Q: The target is a type II toxin-antitoxin system HicA family toxin from Acidobacteriota.

Target sequence: MSKCEKLLAKAKGSTNNFRFADLCKLAECYGWDLKNQEGSHRIYKNAELDVTHGCRQTFQNENGKAKPYQVKQLLSAIEHLEVKNEK

Starting nanobody, numbered sequentially: QVQLQESGGGLVQPGGSLRLSCAASGFTSPIFNERWYRQAPGEEREFVAFILISSGTTNYADSVKGRFTISRDNGKNTLYLQMNSLKPEDTAVYFCVARDDDARTSWGQGTQVTVSS

This is the structural model for those sequences.
Amino acid sequence: MSKCEKLLAKAKGSTNNFRFADLCKLAECYGWDLKNQEGSHRIYKNAELDVTHGCRQTFQNENGKAKPYQVKQLLSAIEHLEVKNEK
Amino acid sequence: QVQLQESGGGLVQPGGSLRLSCAASGFTSPIFNERWYRQAPGEEREFVAFILISSGTTNYADSVKGRFTISRDNGKNTLYLQMNSLKPEDTAVYFCVARDDDARTSWGQGTQVTVSS
Repeated sequence: MSKCEKLLAKAKGSTNNFRFADLCKLAECYGWDLKNQEGSHRIYKNAELDVTHGCRQTFQNENGKAKPYQVKQLLSAIEHLEVKNEK
Repeated sequence: QVQLQESGGGLVQPGGSLRLSCAASGFTSPIFNERWYRQAPGEEREFVAFILISSGTTNYADSVKGRFTISRDNGKNTLYLQMNSLKPEDTAVYFCVARDDDARTSWGQGTQVTVSS
């Protein structure tokens, strides 16, 4: 299992204690690129997805931790990327 | 870092076909996903196609769906873009892009595709 796949599995296992740096790395693995930083916020975009399937992701750094709902939003967007090959 | 070399570009008439290749070498980490982007003169780079190596999942820009096919020969570490039913608006420099398992991004130098009668 690759490093990027291990990160995905870790996020799927628990969103509540996921590190902010790991959330950013997971997004980068799957094609999100950092477009802007403002304070504790980072804005990522993935040109392969539209706005309804999570092309834009905003992550907030909470003392090194990611917000669980932002982890869940990224996981949902990754699922849209992968749907074509699950069957 | 991975090094990428595109080939297969050229001049083609509308309705014609081309197959682009992108050979990857020099990895320190395995490639995780790859894409094709294109850029016409005076325009920003535009997403064309994506492949996730582990699952084979593909995605395409709406403007190329049904005409272009991304594929990969994992044994040769070579990415392909089969372009059919080419139109003048497909004229651009085409870039392959790789993202490795450390999320580092590498771009090829590009190959010119010109669709003109």

A: All structures and binding effects here are computed predictions, not measurements.

Q: The binder's N59, in CDR2, hydrogen-bonds to and rests against the target's K84. In what direction, if any, would N59I move binding?

A: Upward, by prediction, so this mutant becomes the parent sequence. I59 gives up the hydrogen bond but lies against the target's E48, L81 and K84. Covering the leucine and the carbon stems of the charged residues probably repays that loss.

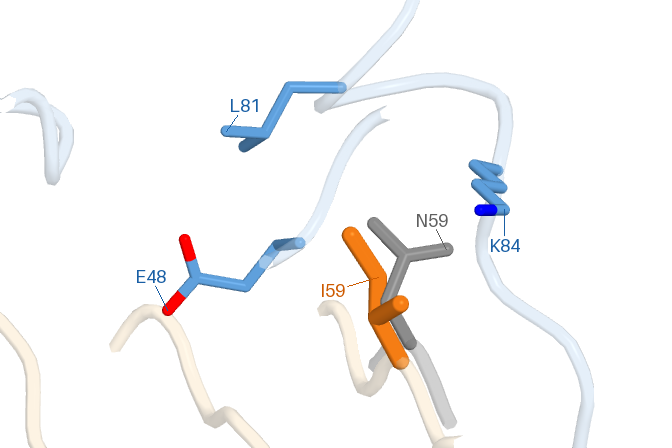
N59I near the target's E48, L81 and K84, with the old side chain gray, the new one orange and target residues blue. Only one of the repeated predictions is pictured each time, with dashes for its possible hydrogen bonds; the text follows the consensus of the predictions, so the two can differ.

Q: In CDR1, N33 hydrogen-bonds to the backbone of the target's C29. Claim: N33I binds better than the parent sequence. Agree or disagree?

A: Disagree; it is predicted to bind far worse. No reliable bound arrangement emerges. Isoleucine's side chain cannot donate a hydrogen bond, which may leave the C29 carbonyl without a partner.

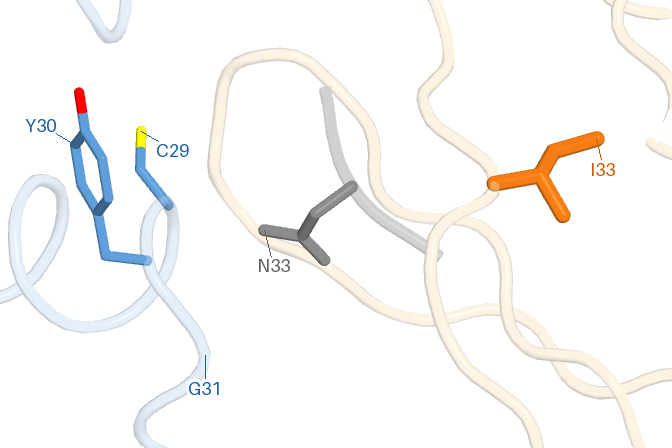
N33I laid onto the parent sequence's pose, beside the target's C29, Y30 and G31.

Q: T57, in CDR2, sits against the target's N85. How would you characterise the impact of T57I on the bound state?

A: The modelled bound state is destabilised. I57 touches the target's E82 as well as N85, but a larger, greasy side chain may fit poorly between these polar residues.

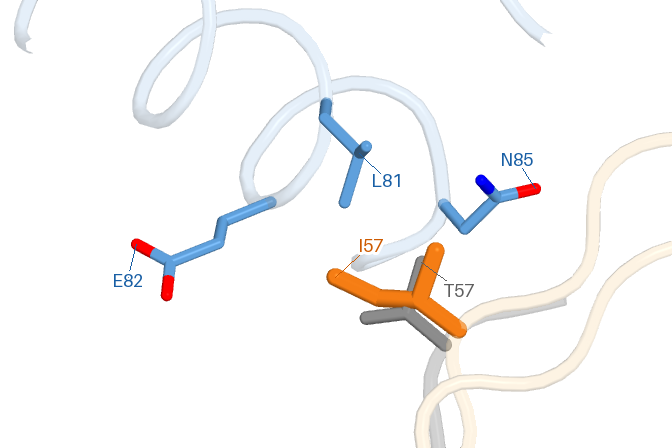
T57I with the target's L81, E82 and N85.

Q: Say we put N33D into the binder, replacing the amide that bonds to the target's C29 backbone. Gain, loss, or no real change?

A: A large predicted loss, with no dependable pose. Aspartate has nearly asparagine's shape, but offers a negative charge instead of a hydrogen donor. Together with isoleucine, it suggests that donating to the backbone is what matters.

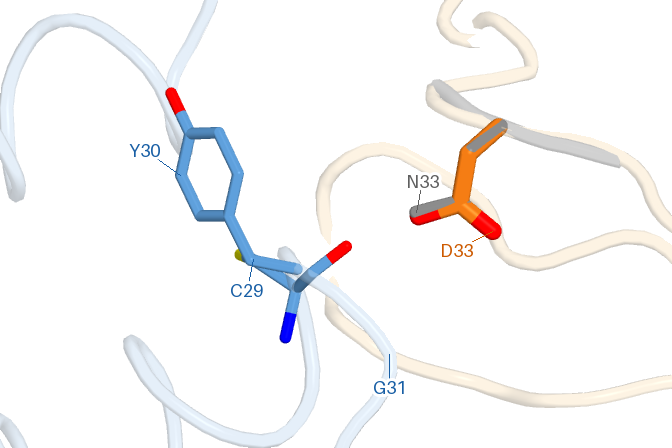
N33D superimposed on the parent sequence's pose, near the target's C29, Y30 and G31.

Q: Take T57 again, next to the target's N85. How does T57L bind compared with the parent sequence?

A: More weakly, in the model. L57 reaches the target's L81, E82 and N85, and the binder's R35 gains a salt bridge to D33. However, the binder's T58 loses a hydrogen bond to N85, I59 leaves the target's K84, and A103 leaves its C29. The extra bulk seems to displace neighbouring contacts.

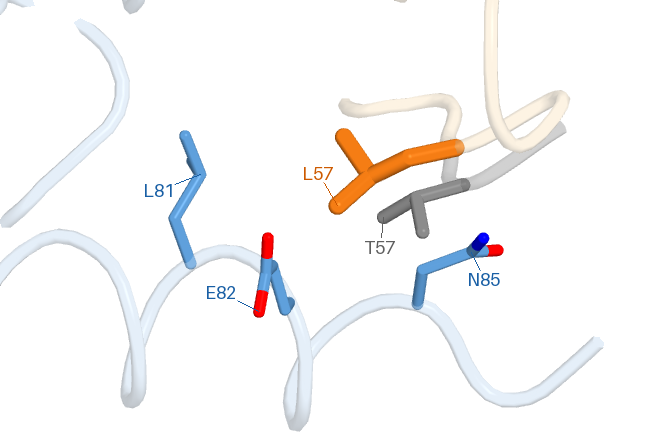
T57L with the target's L81, E82 and N85.

Q: T58, also in CDR2, hydrogen-bonds to the target's N85 through both backbone and side chain. Would you keep T58I or drop it?

A: Keep it; predicted binding improves greatly, and it joins N59I in the parent sequence. I58 retains the backbone bond to N85, pairs backbone to backbone with the target's E86 and leans on K87. The binder's Y60 now touches E86 and bonds to it through its own backbone, while R35 settles against the target's E48. Isoleucine favors an extended chain, which may help this stretch align with the target's C-terminal tail.

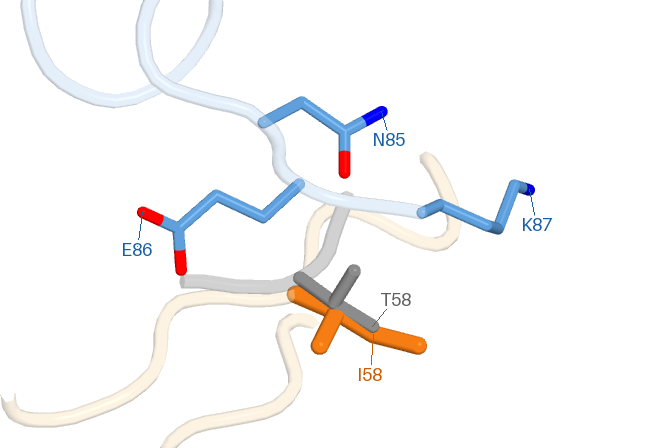
T58I alongside the target's N85, E86 and K87.

Q: T57 still rests on the target's N85. In what direction, if any, would T57E move binding?

A: Sharply downward, according to the prediction, and the complex has no trustworthy pose. Glutamate adds length where larger residues have already fared poorly, and its charge may be repelled by the target's E82.

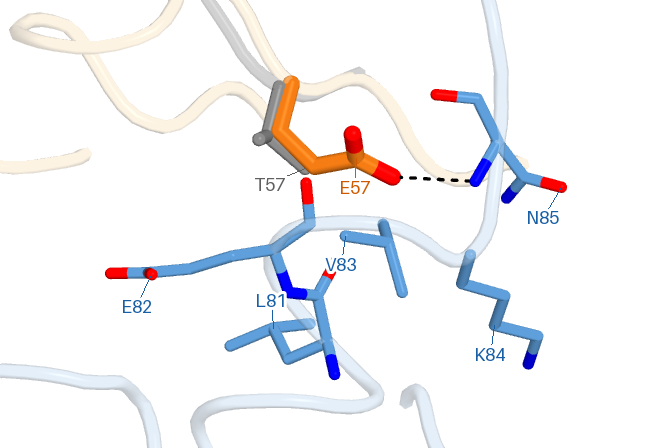
T57E near the target's L81, E82, V83, K84 and N85.

Q: G56, in CDR2, only grazes the target's N85 and K87. Claim: G56E is a better binder than the parent sequence. Agree or disagree?

A: Disagree; predicted binding is about equal, so glycine stays. E56 lies against K87 and forms a salt bridge with it. An exposed ion pair on a flexible tail may earn little more than it costs in lost water and mobility.

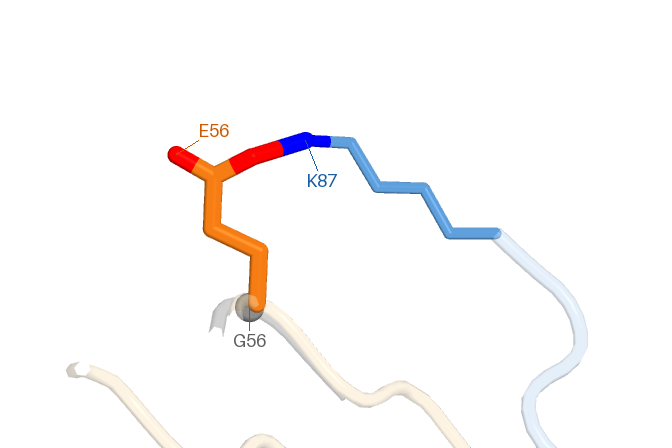
G56E beside the target's K87.

Q: The binder's I58 makes backbone bonds to the target's N85 and E86 and touches K87. What is the impact of I58R on the bound state?

A: It is strongly destabilised in the model. Of those contacts, R58 keeps only the pairing with E86. The binder's T57 also leaves N85, and its framework F47 leaves the target's A47. A long, positive side chain probably suits the neighbourhood of K87 less than a compact, neutral one.

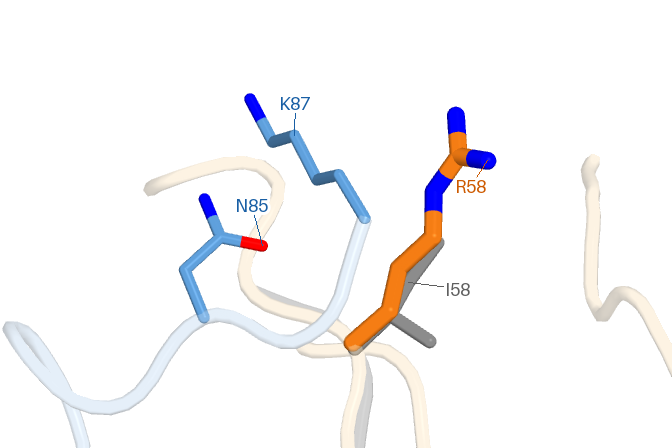
I58R with the target's N85 and K87.

Q: Say we replace T57, which contacts the target's N85, using T57A. Gain, loss, or no real change?

A: A predicted gain, carried into the parent sequence. A57 nestles against the target's E82 and K84. The binder's L52 reaches L81, and S55 touches E82 and bonds to its backbone. In exchange, I58 loses its N85 bond and K87 contact, and R35 loses a bond to the target's G31 backbone. Since every larger replacement did worse, a small residue probably lets CDR2 sit closer to the helix bearing L81 and E82.

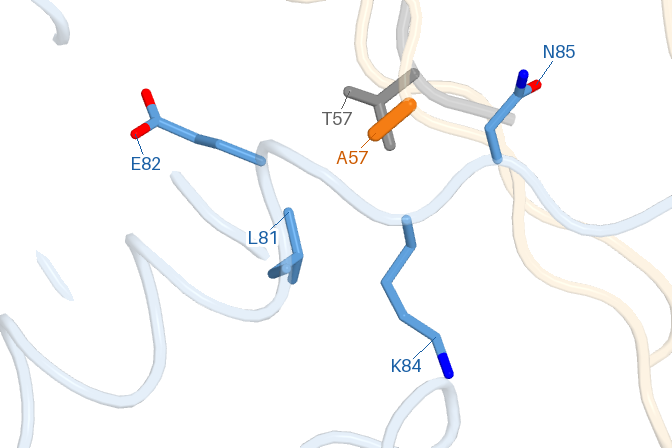
T57A among the target's L81, E82, K84 and N85.

Q: In this parent sequence, N33 still bonds to the target's C29 backbone. How does N33I bind by comparison?

A: Far more weakly, by prediction, again without a credible pose. The CDR2 replacements apparently cannot make up for the missing donor.

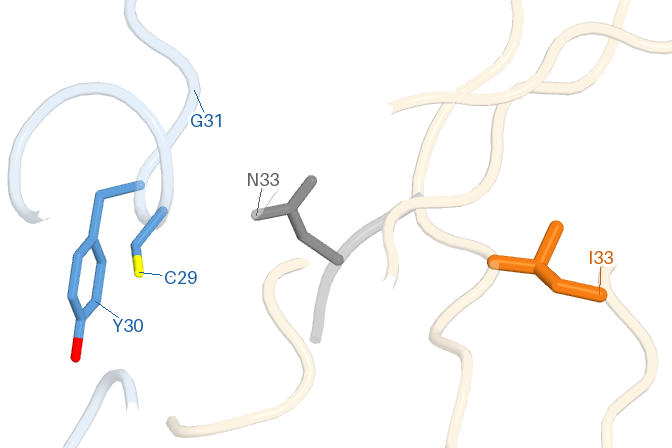
N33I overlaid on the parent sequence's pose, with the target's C29, Y30 and G31.

Q: The binder's E34, in CDR1, has no lasting contact with the target. Would you keep E34M or drop it?

A: Drop it; computed binding suffers. M34 makes no stable contact either, yet the binder's L52 loses the target's L81 and S55 loses its hold on E82. The effect looks indirect, and the contacts do not reveal its cause.

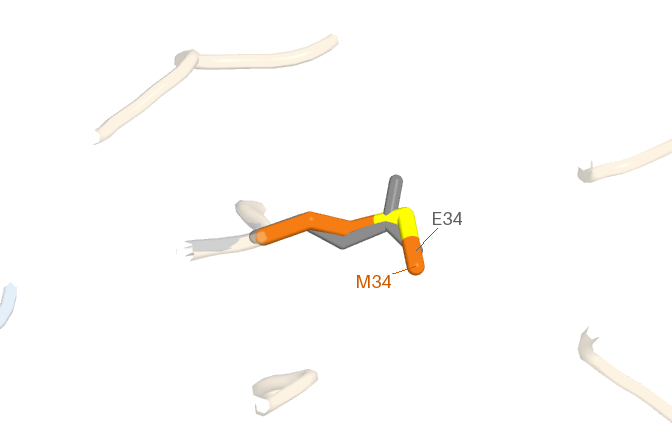
E34M, with no target residue close enough to draw.

Q: D101, in CDR3, touches the target's S2 and K3, and hydrogen-bonds to S2 and the backbone of K3 and C4. Which way, if any, would D101I move binding?

A: Steeply downward in the prediction, leaving no convincing pose. Aspartate probably caps the start of the target's first helix, accepting bonds from its free backbone NH groups. Isoleucine's side chain cannot do that.

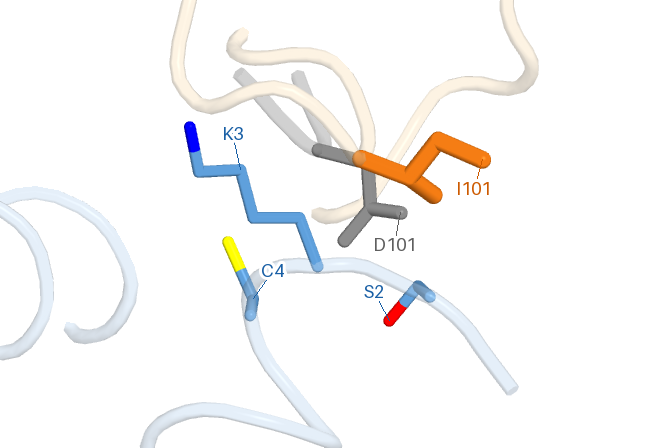
D101I by the target's S2, K3 and C4.

Q: S55, in CDR2, touches the target's E82 and bonds to its backbone. Claim: S55L binds better than the parent sequence. Agree or disagree?

A: Disagree; it is expected to bind far worse. L55 still touches E82 but loses the hydrogen bond. The binder's F50 and L52 both leave the target's L81, and L52 also leaves E82. R35 gains contact with the target's G31 and I58 regains its N85 bond, but leucine's bulk seems to lever CDR2 off the helix.

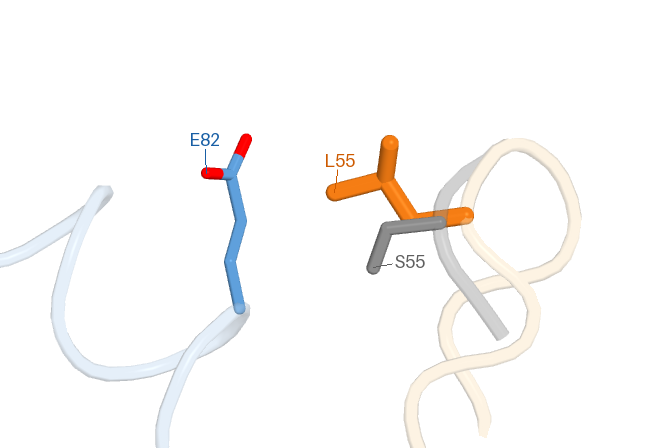
S55L next to the target's E82.

Q: F32, in CDR1, lies against the target's C4, E5, C29 and Y30. How would you characterise the impact of F32L on the bound state?

A: The predicted bound state is destabilised. L32 reaches only C4. The binder's R35 gains a bond to the target's G31 backbone, but F47 and L52 lose the target's A47 and L81, respectively. The broad aromatic ring likely spans a gap between helices that leucine cannot fill.

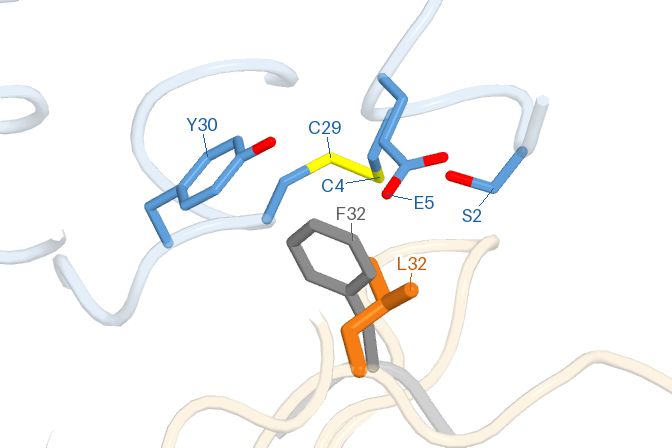
F32L with the target's S2, C4, E5, C29 and Y30.

Q: R99, in CDR3, bonds to the backbone of the target's E28 and W32, touches C29 and forms a salt bridge with D33. Say we introduce R99K. Gain, loss, or no real change?

A: A modelled loss. K99 keeps the salt bridge and the E28 bond, and rests on E28 and C29. The W32 bond disappears, as does the contact between the binder's A57 and the target's K84. Charge alone seems insufficient, since arginine's forked tip can reach more acceptors at once.

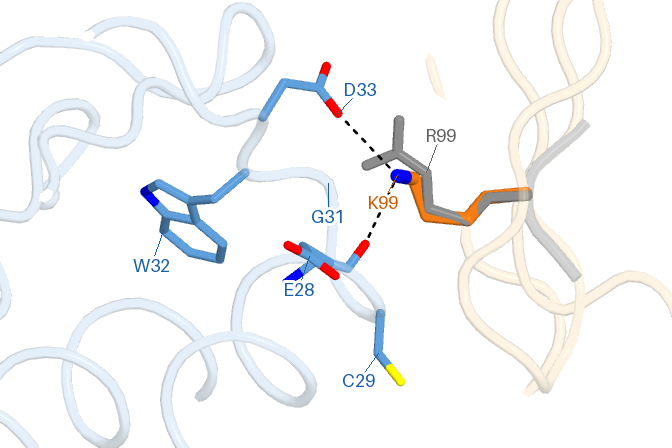
R99K amid the target's E28, C29, G31, W32 and D33.

Q: Which design comes out best overall?

A: The T57A/T58I/N59I mutant, which has a confidently modelled interface and is predicted to bind far better than the start.

Its sequence: QVQLQESGGGLVQPGGSLRLSCAASGFTSPIFNERWYRQAPGEEREFVAFILISSGAIIYADSVKGRFTISRDNGKNTLYLQMNSLKPEDTAVYFCVARDDDARTSWGQGTQVTVSS

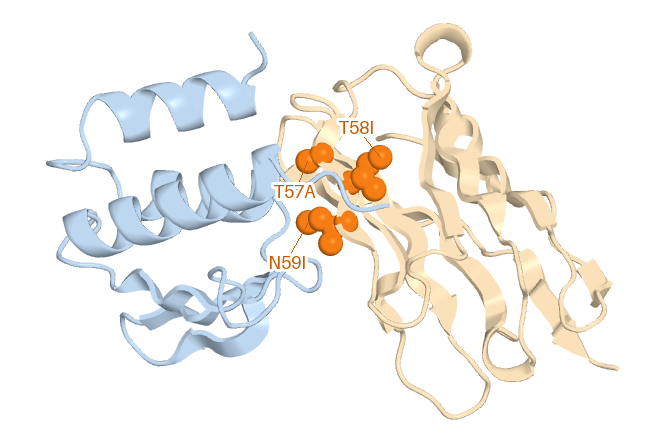
The whole final complex, with the target pale blue, the binder pale orange and side chains that differ from the start as orange spheres.

Q: What does this target want from a binder?

A: The predictions favor precise polar partners for its exposed backbone. On the binder, that means asparagine at 33 for the target's C29, arginine at 99 for E28, W32 and D33, and aspartate at 101 for S2 to C4. They also favor an aromatic ring at 32, over the target's C4, E5, C29 and Y30.

In CDR2, they favor small residues near the target's E82, with serine at 55 and alanine at 57. Isoleucine at 58 accompanies backbone pairing with the target's K84 and E86, while isoleucine at 59 ends up against E48, K84 and E86. The binder's R35, F47, F50 and L52 support this face around the target's E48 and L81, though they were never varied.

The predictions disfavor bulk at binder positions 55 and 57, negative charge at 33 or 57, arginine at 58, and hydrophobic replacements for the backbone-bonding side chains. Even E34, which makes no lasting contact, is better kept than changed to methionine, and an added salt bridge at 56 brings no predicted benefit.